# Mutating a minibinder against a PemK/MazF family toxin

The target is a type II toxin-antitoxin system PemK/MazF family toxin.

Target sequence: MTSLSAGDVVWADFDPIRGSEQGGVRPAIVLTALEFHQVSAKAVVCPVTRNPGLWPTKIRLPETMKTQGFVLADQIRTLHRSERGFRFIEHAPDEVLADVRAIVGSILGISG

Starting binder: DEDEDESSAELRRLQWRLLKVVFDFLEDEPIRERVLKRAGISEERYRKLYRRYLNSDEDDVFDDEATKRAALRLLEAFLEMLAKNQ

Structure prediction before any mutation:
């Protein structure tokens, strides 16, 4: 099924990594819209961690979700869906996706 | 302020990471064609930017104002593509 849409949370295998990237099978939120997944095997995602650190680009997931932890907007990656074992978990509330997109946008220095 | 200098360096590193994400995403020609058309960026300009990116150190791509402007324009177009249409 290629019905994956923006705001979906999936398990994804972040290995192999290059450099000091976060590895392993982790939850990740999908940023790319459904129409792109219909013509590409890739998706743009941000991983979730339970170790949030101090960097302000982390977004805490609401307690109502199955997935717990923080979205690492600064660890954004383009991953091949089938090669990384994408497995659907849940669809995040719209405000979570909006918050992640806003943090990624701030990286451009638009505010500031 | 010393914290502001650290923040500026970290911001540039994050922008560099975003460029990699974008270039990886745009490897698929159908996707690239759509995104570049939306952004108003010619294929020729895109290839020049990508070549510059490949030939630069992570921190150096933003030292040249013309290259920086092109990179930020591409990143902005990418973000507009990701945003919900409102």
């Amino acid at each position: 099924m290629t019905s994956l849409s923006a705001g979906d949370v999936v398990w994804a295998d972040f290995d192999p990594i290059r450099g000091s990237e976060q590895g392993g099978v982790r939850p990740a939120i999908v940023l790319t819209a459904l129409e792109f997944h219909q013509v590409s095997a890739k998706a743009v995602v941000c991983p979730v961690t339970r170790n949030p650190g101090l960097w302000p680009t982390k977004i805490r997931l609401p307690e109502t979700m199955k997935t717990q932890g923080f979205v690492l907007a600064d660890q954004i990656r383009t991953l091949h869906r089938s090669e990384r074992g994408f497995r659907f978990i849940e669809h995040a509330p719209d405000e979570v996706l909006a918050d992640v997109r806003a943090i990624v946008g701030s990286i451009l220095g638009i505010s500031g | 302020d010393e914290d502001e200098d650290e923040s500026s360096a970290e911001l540039r590193r994050l922008q560099w990471r975003l460029l990699k994400v974008v270039f990886d995403f745009l490897e698929d020609e159908p996707i690239r064609e759509r995104v570049l058309k939306r952004a108003g960026i010619s294929e020729e300009r895109y290839r020049k930017l990508y070549r510059r990116y490949l030939n630069s150190d992570e921190d150096d791509v933003f030292d040249d104002e013309a290259t920086k402007r092109a990179a930020l324009r591409l990143l902005e177009a990418f973000l507009e593509m990701l945003a919900k249409n409102q």

Every structure and binding outcome here comes from computation rather than experiment.

## 1. L14D+E76D

L14D+E76D is predicted to destabilize the complex. In binder helix 1, L14 lies against target D74 and I107, whereas D14 keeps only I107. Bringing a carboxylate near another aspartate is a plausible cost. Position 76, in binder helix 4, only grazes target L108 either way. The starting design remains the parent.

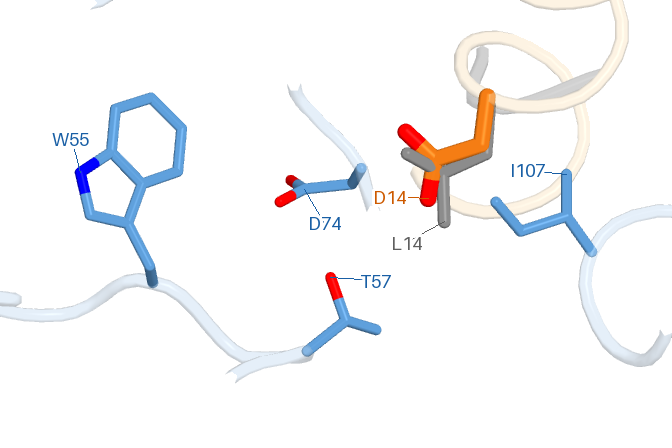
L14D with target W55, T57, D74 and I107, showing the old side chain in gray, the new one in orange and target residues in blue. These views use one predicted model apiece and draw its polar contacts as dashes; the text follows the consensus of the predictions, so the two can differ.

## 2. L11F+Q15S

With L11F+Q15S, predicted stability is essentially unchanged, and the parent stays. Binder position 11 trades target I107 for L108. Serine at 15 gives up glutamine's packing and its hydrogen bond to the target I107 backbone. Either that bond matters little or the larger F11 compensates.

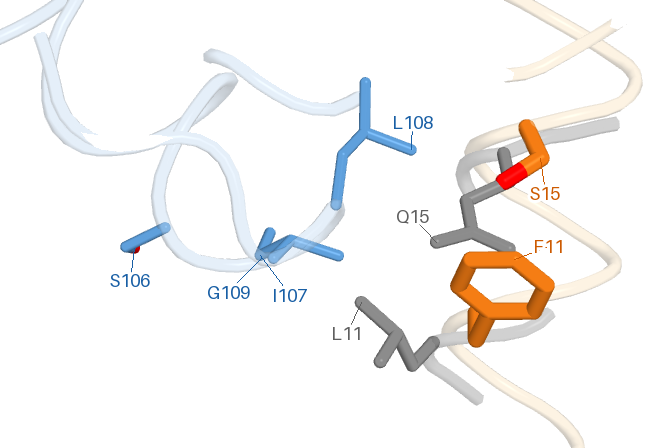
L11F+Q15S beside target S106, I107, L108 and G109.

## 3. Q15A+L75M

Q15A+L75M also leaves predicted stability about level and is not kept. Alanine cannot make the side-chain hydrogen bond to target I107, while binder M75 rests on target L108 as leucine did. Binder K84 gains a salt bridge to target E35. Together with mutant 2, this suggests Q15 is dispensable.

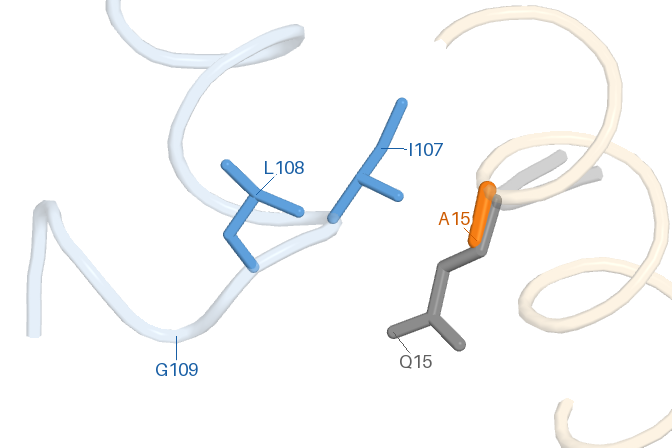
Q15A beside target I107, L108 and G109.

## 4. E10M+F25L

The pair E10M+F25L is predicted to destabilize the complex and is dropped. Binder position 10 contacts target W55 with either side chain. Binder F25, in helix 1, covers target T32, F36, V44 and T78; leucine loses T32 and picks up K42. A broad aromatic ring may fill this largely nonpolar patch better.

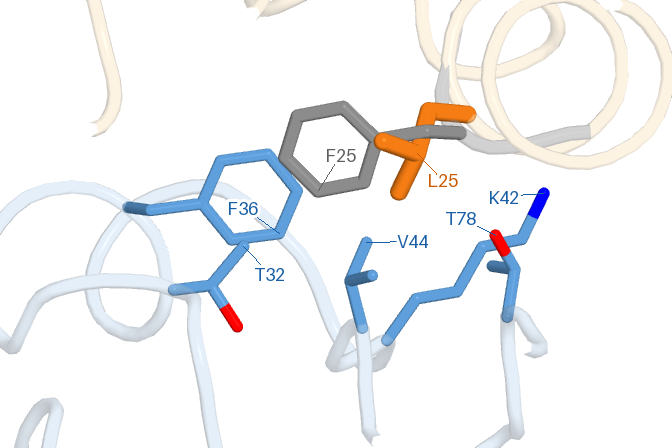
F25L among target T32, F36, K42, V44 and T78.

## 5. Q15R+L79Y

Q15R+L79Y is predicted to stabilize the complex and becomes the parent. Binder R15 preserves the hydrogen bond to the target I107 backbone. In helix 4, Y79 keeps leucine's contacts with target V104, G105 and L108, extends to R101 and I110, and hydrogen-bonds to the R101 backbone. Tyrosine offers a nonpolar ring and a polar tip, which makes it the likelier contributor, although the mutations are not separated.

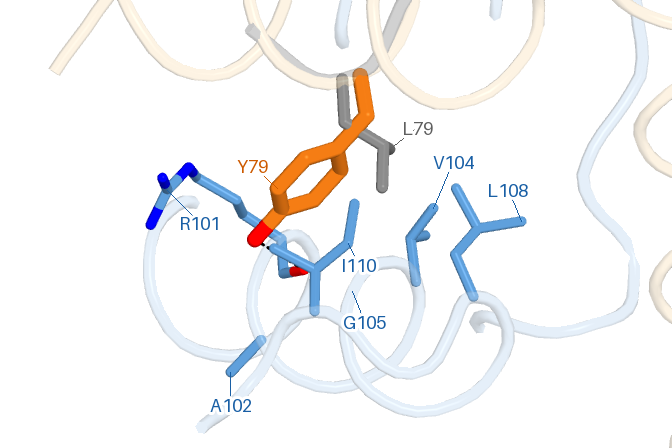
L79Y with target R101, A102, V104, G105, L108 and I110.

## 6. D24P+I31F

A large predicted destabilization follows D24P+I31F, and no reliable binding mode emerges. In the parent, which is retained, binder D24 makes a backbone hydrogen bond with target K42 and touches T78, while I31 in helix 2 sits against target F36, V39 and S40. Proline could distort the end of helix 1, and phenylalanine could crowd its site.

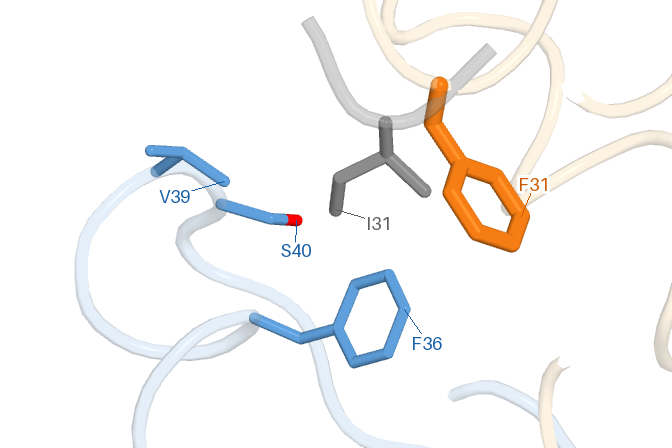
I31F near target F36, V39 and S40.

## 7. V21I+L82I

Though chemically conservative, V21I+L82I is predicted to destabilize the complex sharply and is discarded. Binder I21 still meets target I76 and R77 but loses V44 and the backbone hydrogen bond to T78. Binder I82 loses target L31, keeps T32 and gains a backbone hydrogen bond to R101. Shape appears to matter here: an added methyl or a shifted branch may spoil a close fit.

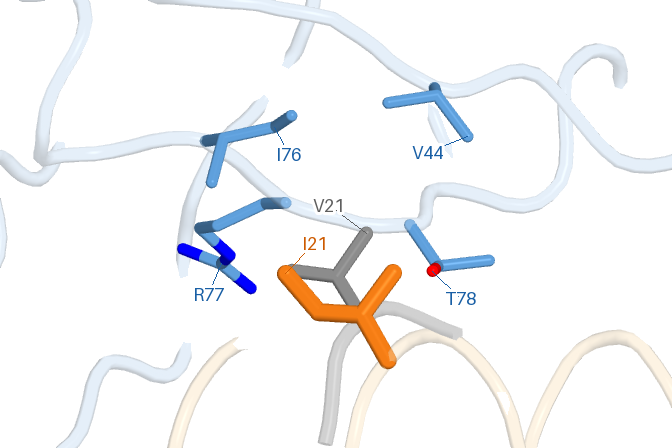
V21I against target V44, I76, R77 and T78.

## 8. R15Y+Y79L

R15Y+Y79L destabilizes the predicted complex, so mutant 5 remains the parent. Binder Y15 touches target I107 without arginine's hydrogen bond. Binder L79 retains only target L108, surrendering the R101 hydrogen bond and the wider packing. This is consistent with a useful role for Y79, though position 15 may share the cost.

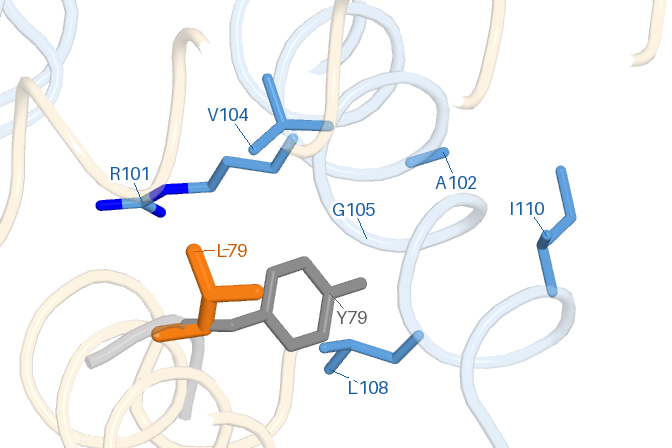
Y79L with target R101, A102, V104, G105, L108 and I110.

## 9. R17I+F25Q

For R17I+F25Q, the prediction is severe destabilization with no dependable docked structure, and the parent stands. Isoleucine cannot reproduce binder R17's hydrogen bond to the target D74 backbone. Glutamine replaces binder F25 with a polar amide facing target F36 and V44. Either loss could undermine helix 1's hold.

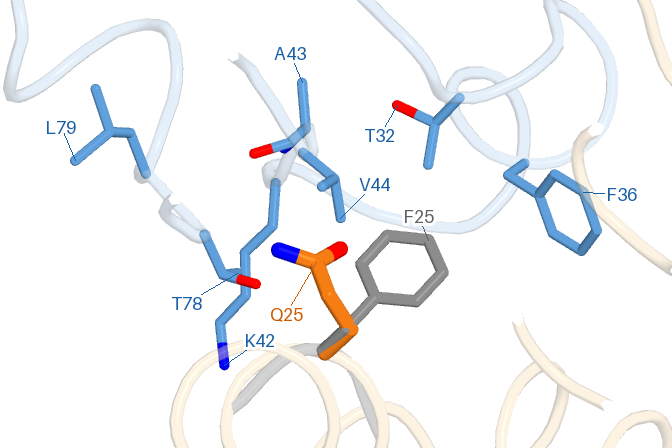
F25Q, laid onto the parent's pose, with target T32, F36, K42, A43, V44, T78 and L79.

## 10. L18V+A83Q

L18V+A83Q is predicted to stabilize the complex and takes over as the parent. Binder L18 touches target I76, V104, I107 and L108, whereas valine keeps only L108. Binder Q83 packs against target R101, which alanine scarcely reaches. Elsewhere, binder L82 gains target V44, binder E10 no longer sits near the like-charged target D74, and binder R15 loses its bond to target I107. The smaller valine may let the helices settle differently, but the contacts do not establish which mutation helps.

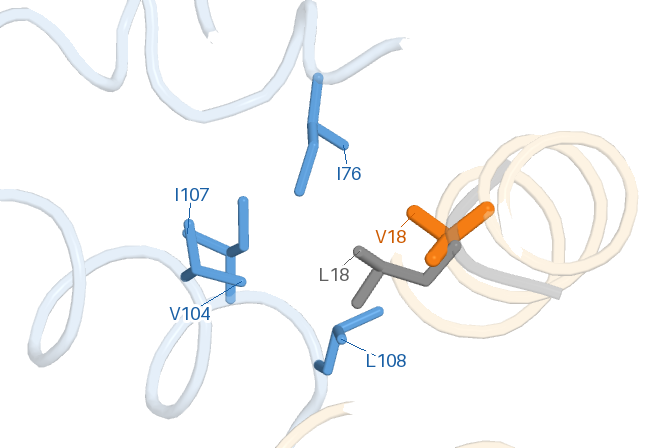
L18V near target I76, V104, I107 and L108.

## 11. V18I+Y79D

Combining V18I+Y79D is predicted to destabilize the complex, and the pair is set aside. Binder I18 regains target I76 and I107. Binder D79, however, loses tyrosine's hydrogen bond to target R101 and its packing on R101, V104 and G105. A short, charged side chain beside target L108 and I110 probably suits this surface poorly.

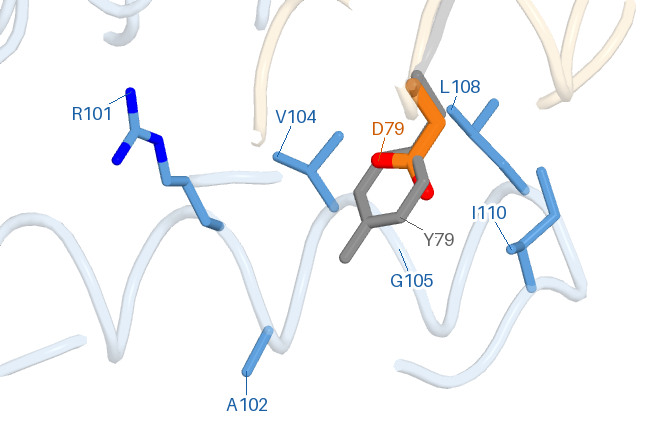
Y79D with target R101, A102, V104, G105, L108 and I110.

## 12. R17Q+F25L

R17Q+F25L also brings a predicted destabilization, leaving the parent in place. Binder R17 now holds target D74 through both a backbone hydrogen bond and a salt bridge; the shorter, neutral glutamine hardly reaches it. Binder L25 again loses target T32, echoing mutant 4. Both changes plausibly contribute.

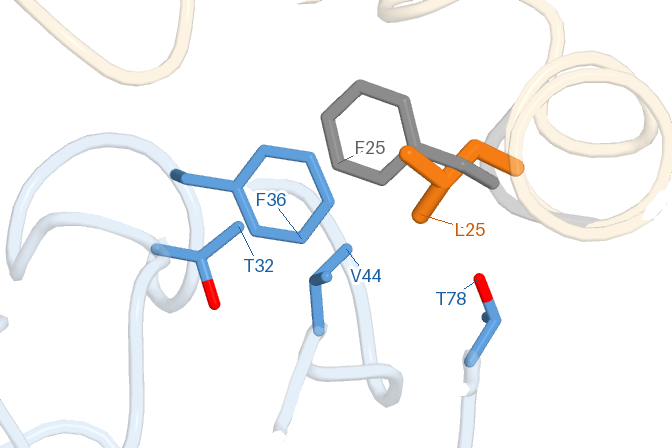
F25L among target T32, F36, V44 and T78.

## 13. K20Y+Q86M

K20Y+Q86M is predicted to destabilize the complex greatly and is not carried forward. Binder Y20 replaces an apparent charge repulsion with packing on target R18, and the binder's terminal residue 86 remains marginal. Binder Q83 and K84 lose their contacts with target R101. That may matter, but the local changes do not explain so large an effect.

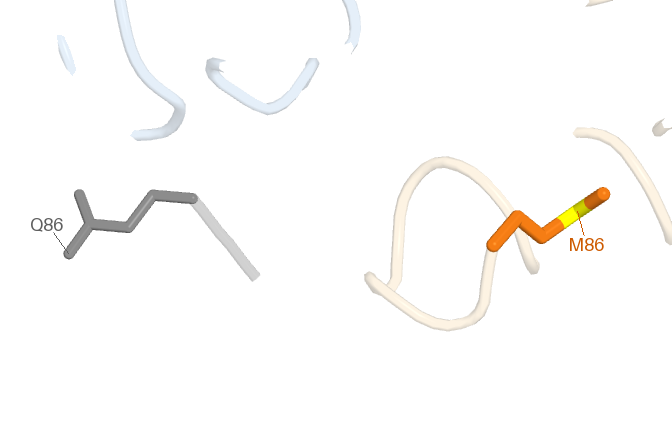
Q86M with the old binder laid onto the new pose, where no target residue is close enough to draw.

## 14. R15F+D28Y

With R15F+D28Y, the complex is predicted to be strongly destabilized and has no trustworthy arrangement, so the parent holds. Binder D28, in the loop after helix 1, hydrogen-bonds to target S40 and forms a salt bridge with K42. Tyrosine removes that charge and adds bulk. Phenylalanine also cannot make binder R15's hydrogen bond, now to the target L108 backbone.

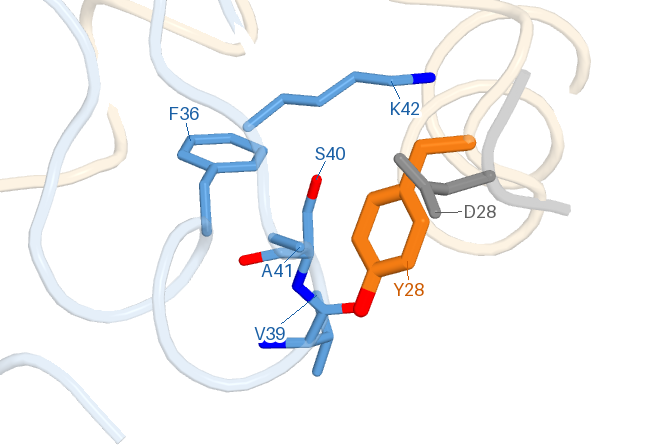
D28Y, laid onto the parent's pose, with target F36, V39, S40, A41 and K42.

## 15. D24Q+Q86I

D24Q+Q86I is predicted to destabilize the complex markedly and is dropped. Binder Q24 keeps aspartate's contacts with target K42 and T78, and I86 has no stable partner. Binder L82 loses target V44, and binder K84 loses its backbone bond to target R101. Removing negative charge near target K42 might hurt, but the contacts leave the cause unclear.

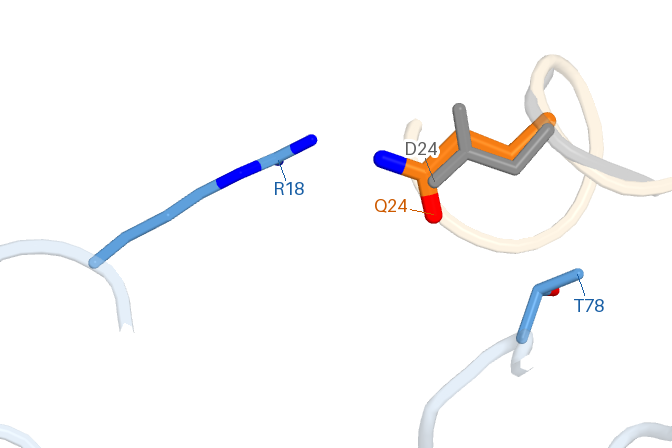
D24Q near target R18 and T78.

## 16. V21T+Y79L

The predicted effect of V21T+Y79L is a large destabilization, and the parent is kept. Binder T21 preserves valine's contacts and adds a hydrogen bond to the target I76 backbone, while binder L79 retains only target V104. The new bond may not repay the cost of burying a hydroxyl and losing tyrosine's reach.

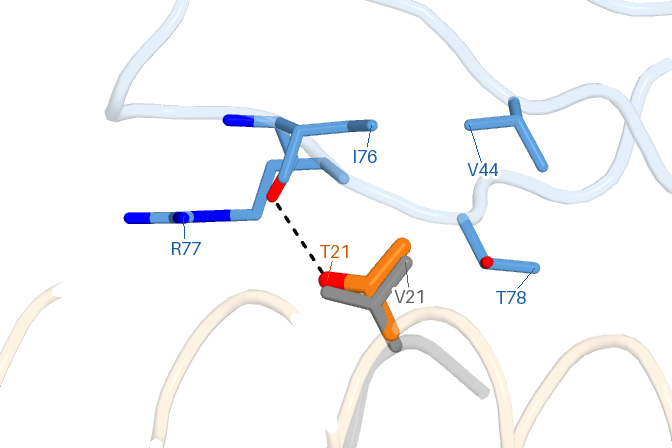
V21T against target V44, I76, R77 and T78.

## What the predictions favor

The best design is mutant 10, carrying Q15R+L18V+L79Y+A83Q. Its modelled interface is confident, and its complex is predicted to be far more stable than the starting one.

Final binder: DEDEDESSAELRRLRWRVLKVVFDFLEDEPIRERVLKRAGISEERYRKLYRRYLNSDEDDVFDDEATKRAALRLLEAFYEMLQKNQ

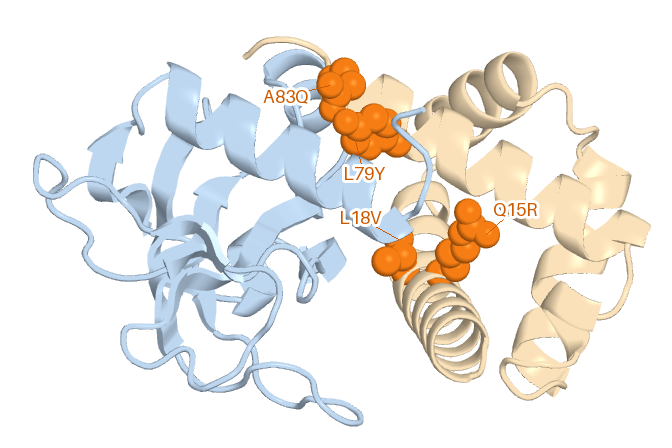
The final complex, with the target in pale blue, the binder in pale orange and the mutated side chains as orange spheres.

Because the mutations come in pairs, individual preferences are inferences. The predictions favor a closely fitted nonpolar center: binder V21 against target I76, R77 and T78, and aromatic F25 over target T32, F36, V44 and T78. Binder I31, F78, M81 and L82 extend this hydrophobic surface. Along the target helix from R101 to L108, they favor tyrosine at binder 79 for packing and a backbone hydrogen bond, together with compact V18 and polar Q83.

At the edges, they favor complementary charges: binder R17 facing target D74, and binder E27 and D28 facing target K42. Binder position 15 tolerates small residues, but both mutants placing an aromatic there fare worse.

Changes to avoid include aspartate at binder 14 or 79, smaller or polar replacements for F25, and even modest reshaping of V21 or L82. Replacing binder D24, K20 or Q86, or enlarging I31, also accompanies large predicted losses, for less certain reasons.